# Mutating a nanobody against an Mrr-like domain

The starting design was a 119-residue nanobody set against a mostly helical surface of a bacterial protein, the restriction system protein Mrr-like N-terminal domain-containing protein. Every structure and binding outcome described here was predicted by computation, not measured.

Target sequence, possibly a single domain: MVTKESLKQWIIECLQERNGSARPREVSKYVWDNYEADLKNSGDMLYTWQYDIRWAAQQLRDEGTLRPVNRRKDLPWELA

Starting nanobody: QVQLAETGGGLVQPGGARTLSCAASESVEDFDFMGWYRQAPGKPRELVAEINFFGVKRYGDSLKGRFTISRDNAANTVNLQMNNLAPEDTALYYCNAGDLTDDFFERYWGQGTQVTVSS

A model of the two together, with the target as the first chain:
Amino acid sequence: MVTKESLKQWIIECLQERNGSARPREVSKYVWDNYEADLKNSGDMLYTWQYDIRWAAQQLRDEGTLRPVNRRKDLPWELA
Amino acid sequence: QVQLAETGGGLVQPGGARTLSCAASESVEDFDFMGWYRQAPGKPRELVAEINFFGVKRYGDSLKGRFTISRDNAANTVNLQMNNLAPEDTALYYCNAGDLTDDFFERYWGQGTQVTVSS
């Protein structure tokens, strides 16, 4: 079962594989390419995970795990 | 600026079928979501169908089974097949495309195409 904690860990995993930085759609493609089956088995998360992962990224920024970003479209997500 | 153009509206008899098409000024593959909303007079705009970047389809609660969304990458359109139409389906149908950002959604709307189901 995919949870919002799963999304946080998958963001970190993706960024670690990309030298600490990736654009939001690159992270989303990574998640789909590696965890599609898990998402399909998680009820409504199948439809909401692209929204939820943005909230998960903001939680990681609030915790200091990701660098703060301004609200511009297409800015990469970066490990702190 | 993204531009969306709907076609396929018009008058249809109850029980009939109709296909709406939405052409986009950018590649339909490049949006996080594309879909169709509708608005009947005096009612709020409601989701009819959407298809996301990965091909996952979602339908409005009362519409599943009668309506089918598809993406035609060669034609660069997103299409809505509507079957067994009823007077309750009479509405202005809008194409919609959207990109997600961290804190907000950017959404683009077409002008709408009228579908009228009359006895």
């Amino acid at each position: 079962m995919v949870t919002k904690e799963s999304l946080k860990q998958w963001i970190i995993e993706c960024l670690q594989e990309r030298n600490g930085s990736a654009r939001p759609r690159e992270v989303s493609k990574y998640v789909w390419d590696n965890y599609e089956a898990d998402l399909k088995n998680s009820g409504d998360m199948l439809y909401t995970w692209q929204y939820d992962i943005r909230w998960a990224a903001q939680q990681l920024r609030d915790e200091g795990t990701l660098r703060p970003v301004n609200r511009r479209k297409d800015l990469p997500w970066e490990l702190a | 600026q993204v531009q969306l153009a709907e076609t396929g509206g018009g008058l249809v008899q109850p029980g009939g079928a109709r296909t709406l098409s939405c052409a986009a000024s950018e590649s339909v593959e490049d949006f996080d979501f594309m879909g169709w909303y509708r608005q009947a007079p005096g009612k709020p705009r409601e989701l009819v169908a959407e298809i996301n970047f990965f091909g996952v389809k979602r339908y409005g609660d009362s519409l599943k089974g009668r309506f089918t969304i598809s993406r035609d990458n060669a034609a660069n359109t997103v299409n809505l097949q509507m079957n067994n139409l009823a007077p309750e389906d009479t509405a202005l149908y809008y194409c919609n495309a959207g990109d997600l950002t961290d804190d907000f959604f950017e959404r683009y709307w077409g002008q709408g195409t009228q579908v009228t189901v009359s006895s």

Residues are numbered sequentially along each chain, without an antibody numbering scheme.

All three binding loops met the target. The nanobody's Asp32 (CDR1) and Asp99 (CDR3) formed salt bridges with target Arg25, while its Phe33 and Leu100 lay against target Gln50 and Tyr51. CDR2 covered the patch around target Trp32 and Tyr47, and CDR3 reached target Lys73. Each design was compared with its parent sequence, the best one up to that point.

## The Lys73 loop and the CDR2 face

The first design put tyrosine in place of Thr101, a CDR3 residue resting against target Lys73. Against the parent sequence, this variant lost heavily on predicted affinity. It had no reliable placement on the target, so its contacts could not be read. The ring may have been too large for the space beside the lysine's loop.

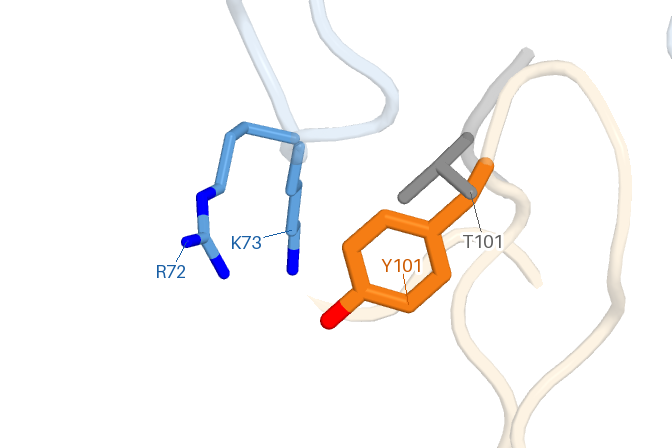
Tyrosine in place of Thr101 near target Arg72 and Lys73, with the old side chain gray, the new one orange and target residues blue. These views use one predicted model apiece and draw its polar contacts as dashes; the text counts only contacts that most of the models share.

Next came phenylalanine in place of Asn52, which grazed target Gln50 from CDR2. I'd call this mutation a loser for predicted binding, by a wide margin. No dependable complex emerged, perhaps because a bulky, nonpolar ring suited the glutamine's surroundings less well than a small amide.

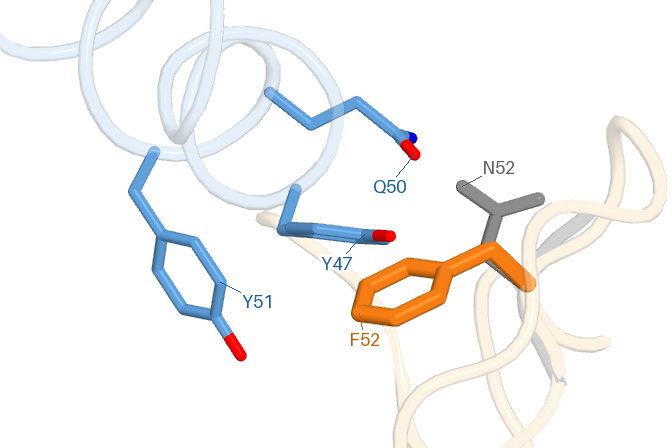
Phenylalanine in place of Asn52, laid onto the parent's pose, with target Tyr47, Gln50 and Tyr51.

Another design combined phenylalanine in place of Asn52 with serine in place of Phe53, whose ring lay against target Arg25. Following these mutations, the modelled complex was far less stable, and its arrangement was uncertain. Shrinking the neighbour had not rescued Phe52, and the serine's own effect could not be separated out.

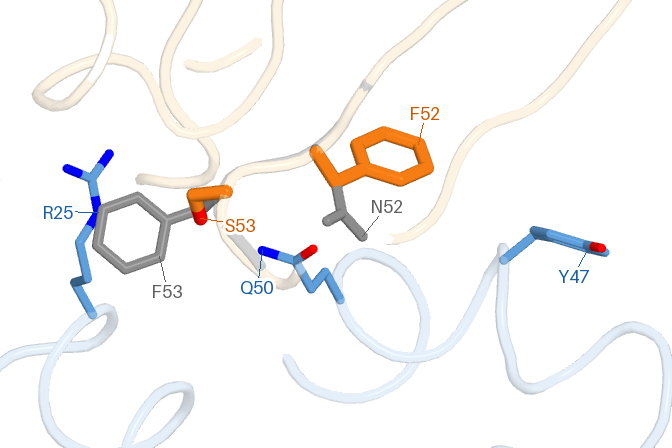
Phenylalanine in place of Asn52 and serine in place of Phe53, laid onto the parent's pose, with target Arg25, Tyr47 and Gln50.

Binding was then evaluated for alanine in place of Val56, a CDR2 residue nestled against target Trp32, Leu46 and Tyr47. The mutation hurt predicted binding badly and left the nanobody's position unresolved. Alanine lacks valine's two branching methyl groups, so it probably left this hydrophobic patch underfilled.

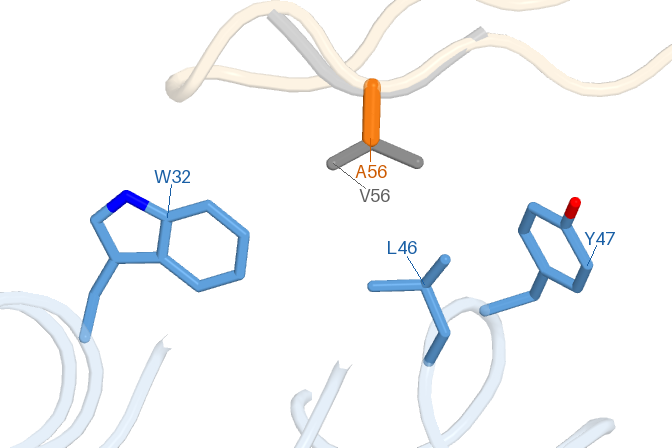
Alanine in place of Val56, laid onto the parent's pose, with target Trp32, Leu46 and Tyr47.

The next design carried threonine in place of Phe54 and alanine in place of Thr101. The CDR2 phenylalanine had sat among target Ser28, Lys29, Trp32, Trp49 and Gln50, and Thr101 against target Lys73. The variant fell far behind the parent sequence on predicted affinity, with no trustworthy pose. Losing so enclosed a ring was a plausible cause, although either mutation could have contributed.

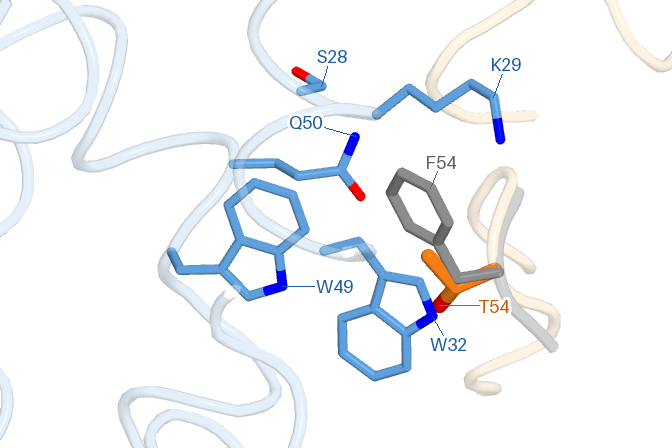
Threonine in place of Phe54, with target Ser28, Lys29, Trp32, Trp49 and Gln50.

## Aromatic side chains and nearby polar contacts

In CDR1, leucine was tried in place of Phe33, which lay on target Gln50 and Tyr51. I'd count it a heavy loser for predicted binding. The nanobody found no convincing position, suggesting that hydrophobicity alone was insufficient here and that the flat ring fitted better against the tyrosine.

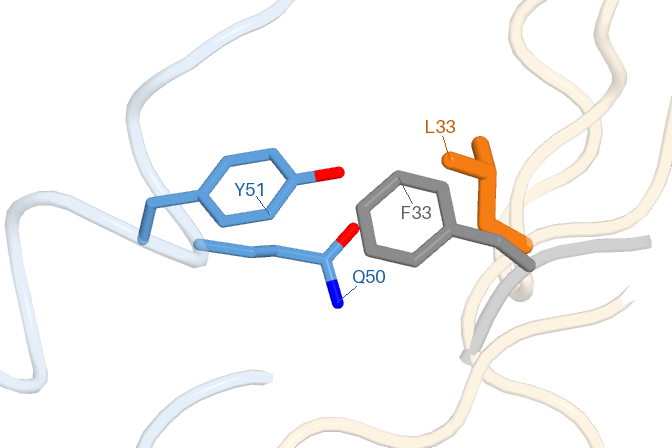
Leucine in place of Phe33, with target Gln50 and Tyr51.

The following design had tyrosine in place of Phe53, beside target Arg25, and tryptophan in place of Phe104, a CDR3 residue that just brushed target Arg71. With this pair, the modelled complex was more stable, and the design became the parent sequence. Tyr53 still lay against Arg25, Trp104 made no consistent target contact, and the nanobody's Arg107 lost a hydrogen bond to target Tyr51. These contacts did not explain the gain, and this comparison could credit neither mutation individually.

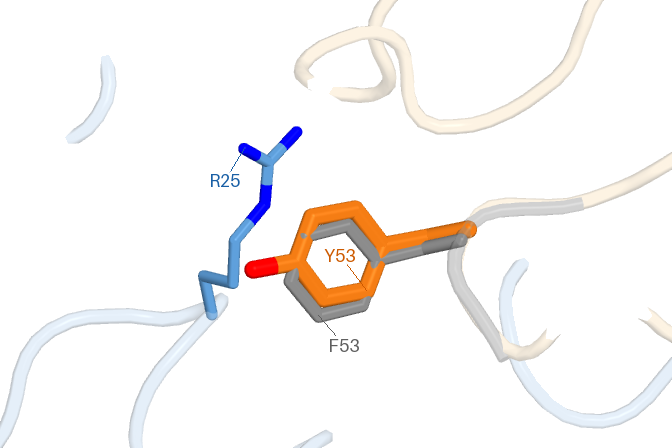
Tyrosine in place of Phe53, with target Arg25.

Binding was evaluated again for phenylalanine in place of Asn52, which in the new parent formed a hydrogen bond with target Gln50. The mutation greatly hurt predicted binding and gave no reliable pose. Phenylalanine cannot replace that bond, though its earlier loss, when the asparagine only grazed Gln50, suggested that bulk mattered too.

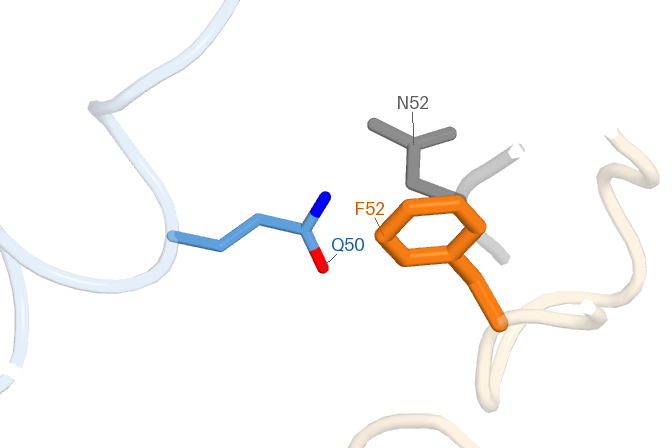
Phenylalanine in place of Asn52, with target Gln50.

In CDR3, alanine went in place of Asp102, which had a salt bridge to target Arg61 and a hydrogen bond to target Trp77. This variant roughly tied on predicted affinity, so the parent sequence was kept. Ala102 only skimmed target Arg72, while the nanobody's Arg107 regained its bond to target Tyr51. That bond may have compensated, or the aspartate's contacts may have barely repaid the cost of shedding water.

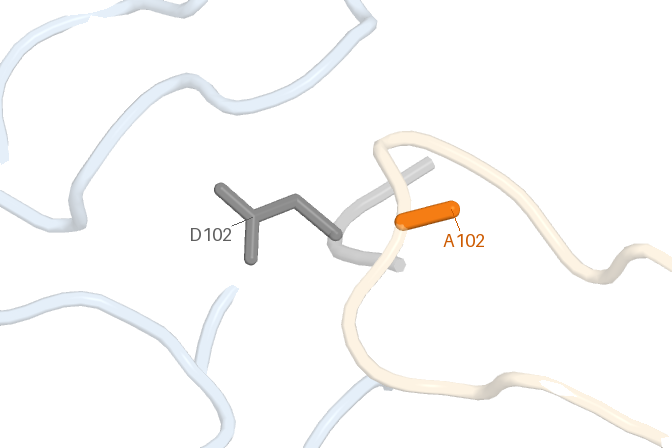
Alanine in place of Asp102, with the parent laid onto the new pose and no target residue near enough to draw.

Phenylalanine then returned in place of Tyr53, against target Arg25, while Trp104 stayed. I'd call this reversal a loser for predicted binding. The phenylalanine ring still lay on Arg25, so the contacts offered no explanation. Because only the hydroxyl had been removed, however, the comparison supported tyrosine itself, perhaps as a better match for these polar surroundings.

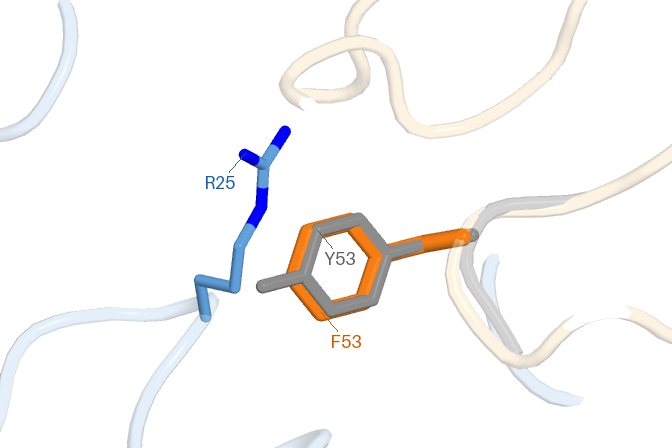
Phenylalanine in place of Tyr53, with target Arg25.

## Charged residues around Tyr47 and Arg25

One design joined isoleucine in place of Arg58, which leaned on target Tyr47 from CDR2, with tyrosine in place of Thr101, by then in only light contact with target Arg54 and Lys73. Following these mutations, the modelled complex was much less stable and had no well-defined geometry. Tyr101 had already fared badly alone, so little could be inferred about the isoleucine.

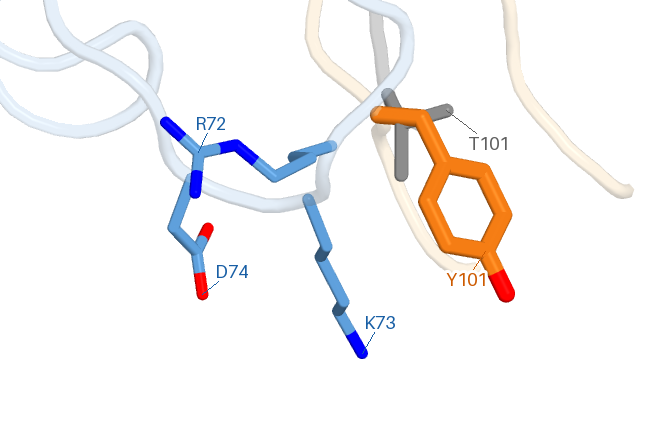
Tyrosine in place of Thr101, with target Arg72, Lys73 and Asp74.

Binding was next evaluated for serine in place of Asp32, the CDR1 salt-bridge partner of target Arg25. It hurt predicted binding severely, and no credible pose remained. Serine can form hydrogen bonds but is shorter and uncharged, so the arginine probably needed a carboxylate here.

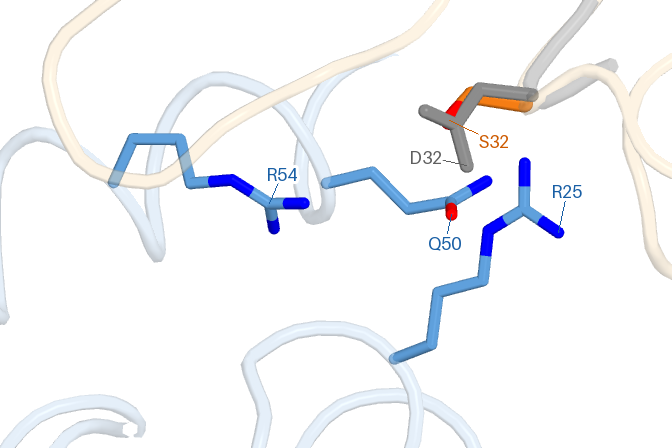
Serine in place of Asp32, with target Arg25, Gln50 and Arg54.

Another design used serine in place of both Asp30, in CDR1, and Tyr53. The aspartate had made a backbone hydrogen bond with target Arg25, and the tyrosine had lain against the same residue. Against the parent sequence, the variant lost by a long way on predicted affinity and could not be placed reliably. Removing both a ring and a negative charge near the arginine probably loosened its setting, but the two effects were not separable.

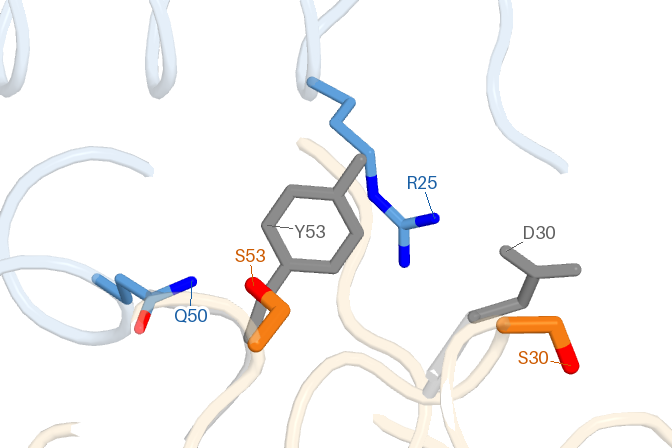
Serine in place of Tyr53 and Asp30, laid onto the parent's pose, with target Arg25 and Gln50.

Serine in place of Asp32, the partner of target Arg25, was also paired with glutamate in place of Trp104, which had no regular target contact. I'd rate the pair a major loser for predicted binding, again without a dependable pose. Ser32 alone had done similar damage, and a new negative charge in CDR3 evidently did not make up for it.

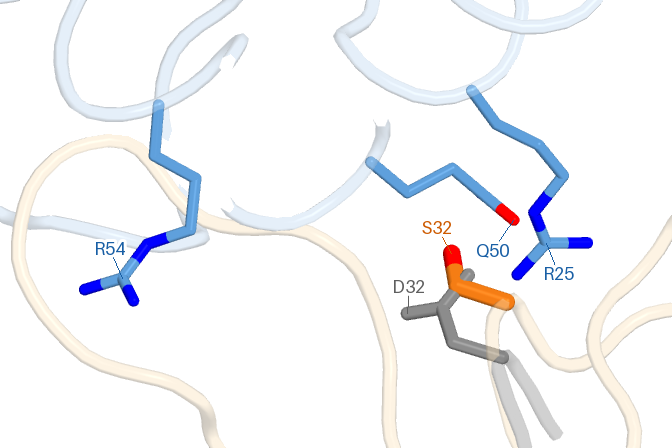
Serine in place of Asp32, with target Arg25, Gln50 and Arg54.

## The base of CDR3 and the neighbouring loops

Valine was introduced in place of Gly98, which sat at the base of CDR3 without consistently touching the target. Following this mutation, the modelled complex was more stable, and the design became the new parent sequence. Val98 made only glancing contact with target Tyr51. It may have filled a small gap or restrained the loop, since valine allows far fewer backbone shapes than glycine.

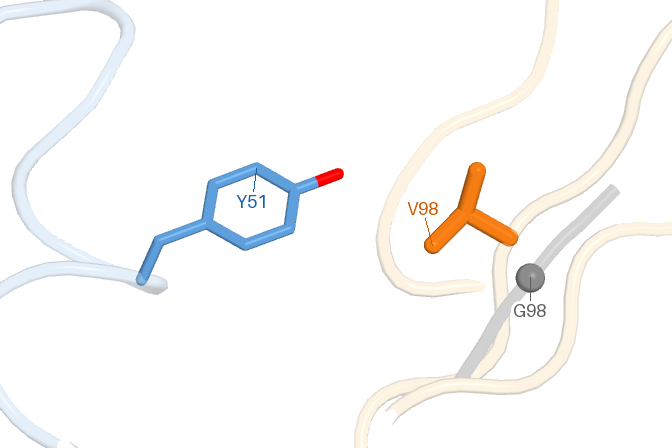
Valine in place of Gly98, with target Tyr51.

Binding was evaluated for leucine in place of Phe54, the ring surrounded by target Ser28, Lys29, Trp32, Trp49 and Gln50. The mutation sharply hurt predicted binding, leaving the pose in doubt. Together with the earlier threonine design, this suggested that the site needed a broad aromatic face.

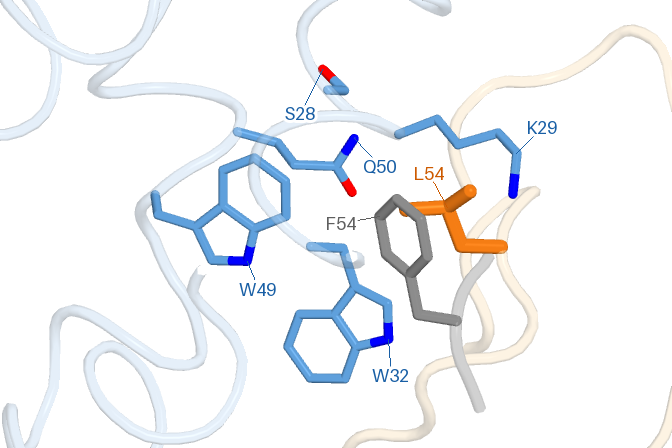
Leucine in place of Phe54, with target Ser28, Lys29, Trp32, Trp49 and Gln50.

Phenylalanine was then tried in place of Val98, which lightly touched target Tyr51. The variant lost heavily to the parent sequence on predicted affinity. Phe98 actually made fuller contact with Tyr51, so more contact did not mean a better design. The position probably had room for a compact side chain, whereas a ring strained the surrounding loop.

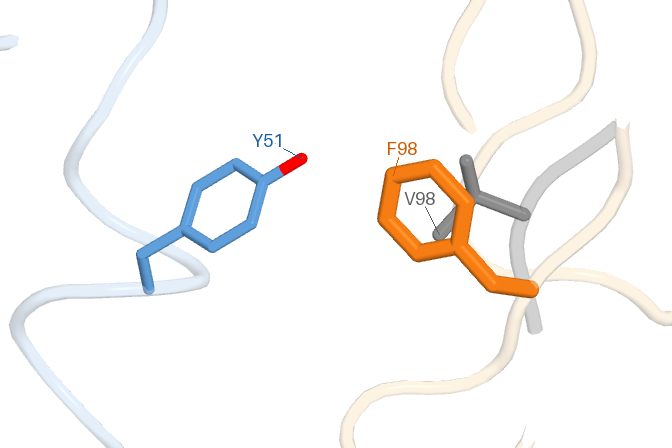
Phenylalanine in place of Val98, with target Tyr51.

A further design put isoleucine in place of both Val28, a CDR1 residue with no persistent target contact, and Arg58, which leaned on target Tyr47. I'd call the combination a loser for predicted binding, and a large one. Ile28 stayed clear of the target and Ile58 still met Tyr47, but the nanobody's Tyr53 lost a hydrogen bond that it made to target Lys29 in the parent. That loss may have mattered, as may arginine's ability to lay a positive charge against an aromatic ring, but neither mutation was tested alone.

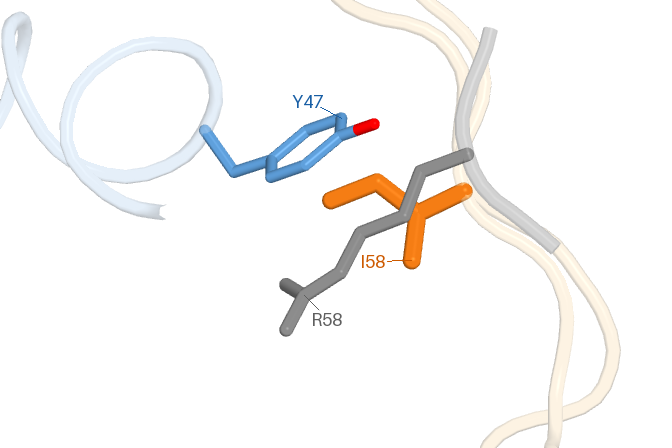
Isoleucine in place of Arg58, with target Tyr47.

## What the target asks of a binder

The best design carried Tyr53, Val98 and Trp104. Its predicted binding was far better than that of the starting nanobody, and its interface was modelled with confidence.

Final nanobody: QVQLAETGGGLVQPGGARTLSCAASESVEDFDFMGWYRQAPGKPRELVAEINYFGVKRYGDSLKGRFTISRDNAANTVNLQMNNLAPEDTALYYCNAVDLTDDWFERYWGQGTQVTVSS

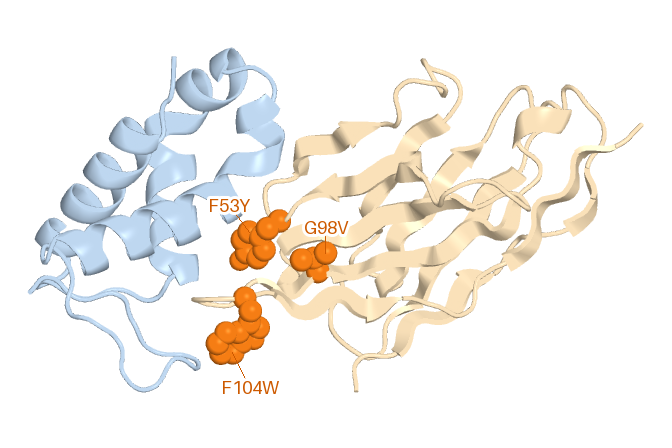
The whole final complex, with the target pale blue, the nanobody pale orange and the side chains that differ from the start as orange spheres.

The predictions favor negative charge around target Arg25, supplied by the nanobody's Asp32 and by Asp99, which was never varied. At binder position 53 they favor tyrosine, which in the final model lay against target Arg25 and Lys29 and hydrogen-bonded to the lysine.

They also favor close shape matching on the helices. The binder did best with phenylalanine at 33 against target Tyr51, phenylalanine at 54 beside target Trp32 and Trp49, and valine at 56 on the adjoining hydrophobic patch. A small polar asparagine at 52 suited target Gln50, and a compact valine at 98 outperformed both glycine and phenylalanine.

Evidence elsewhere was thinner. Binder Asp102 could become alanine with little predicted change. Trp104 rested on target Lys73 in the final model, but its benefit was never isolated, and Arg58 was only replaced alongside other mutations.

The predictions argue against removing the charge at binder position 32, trading the rings at 33 or 54 for leucine, trimming Val56, or adding bulky rings at 52, 98 or 101.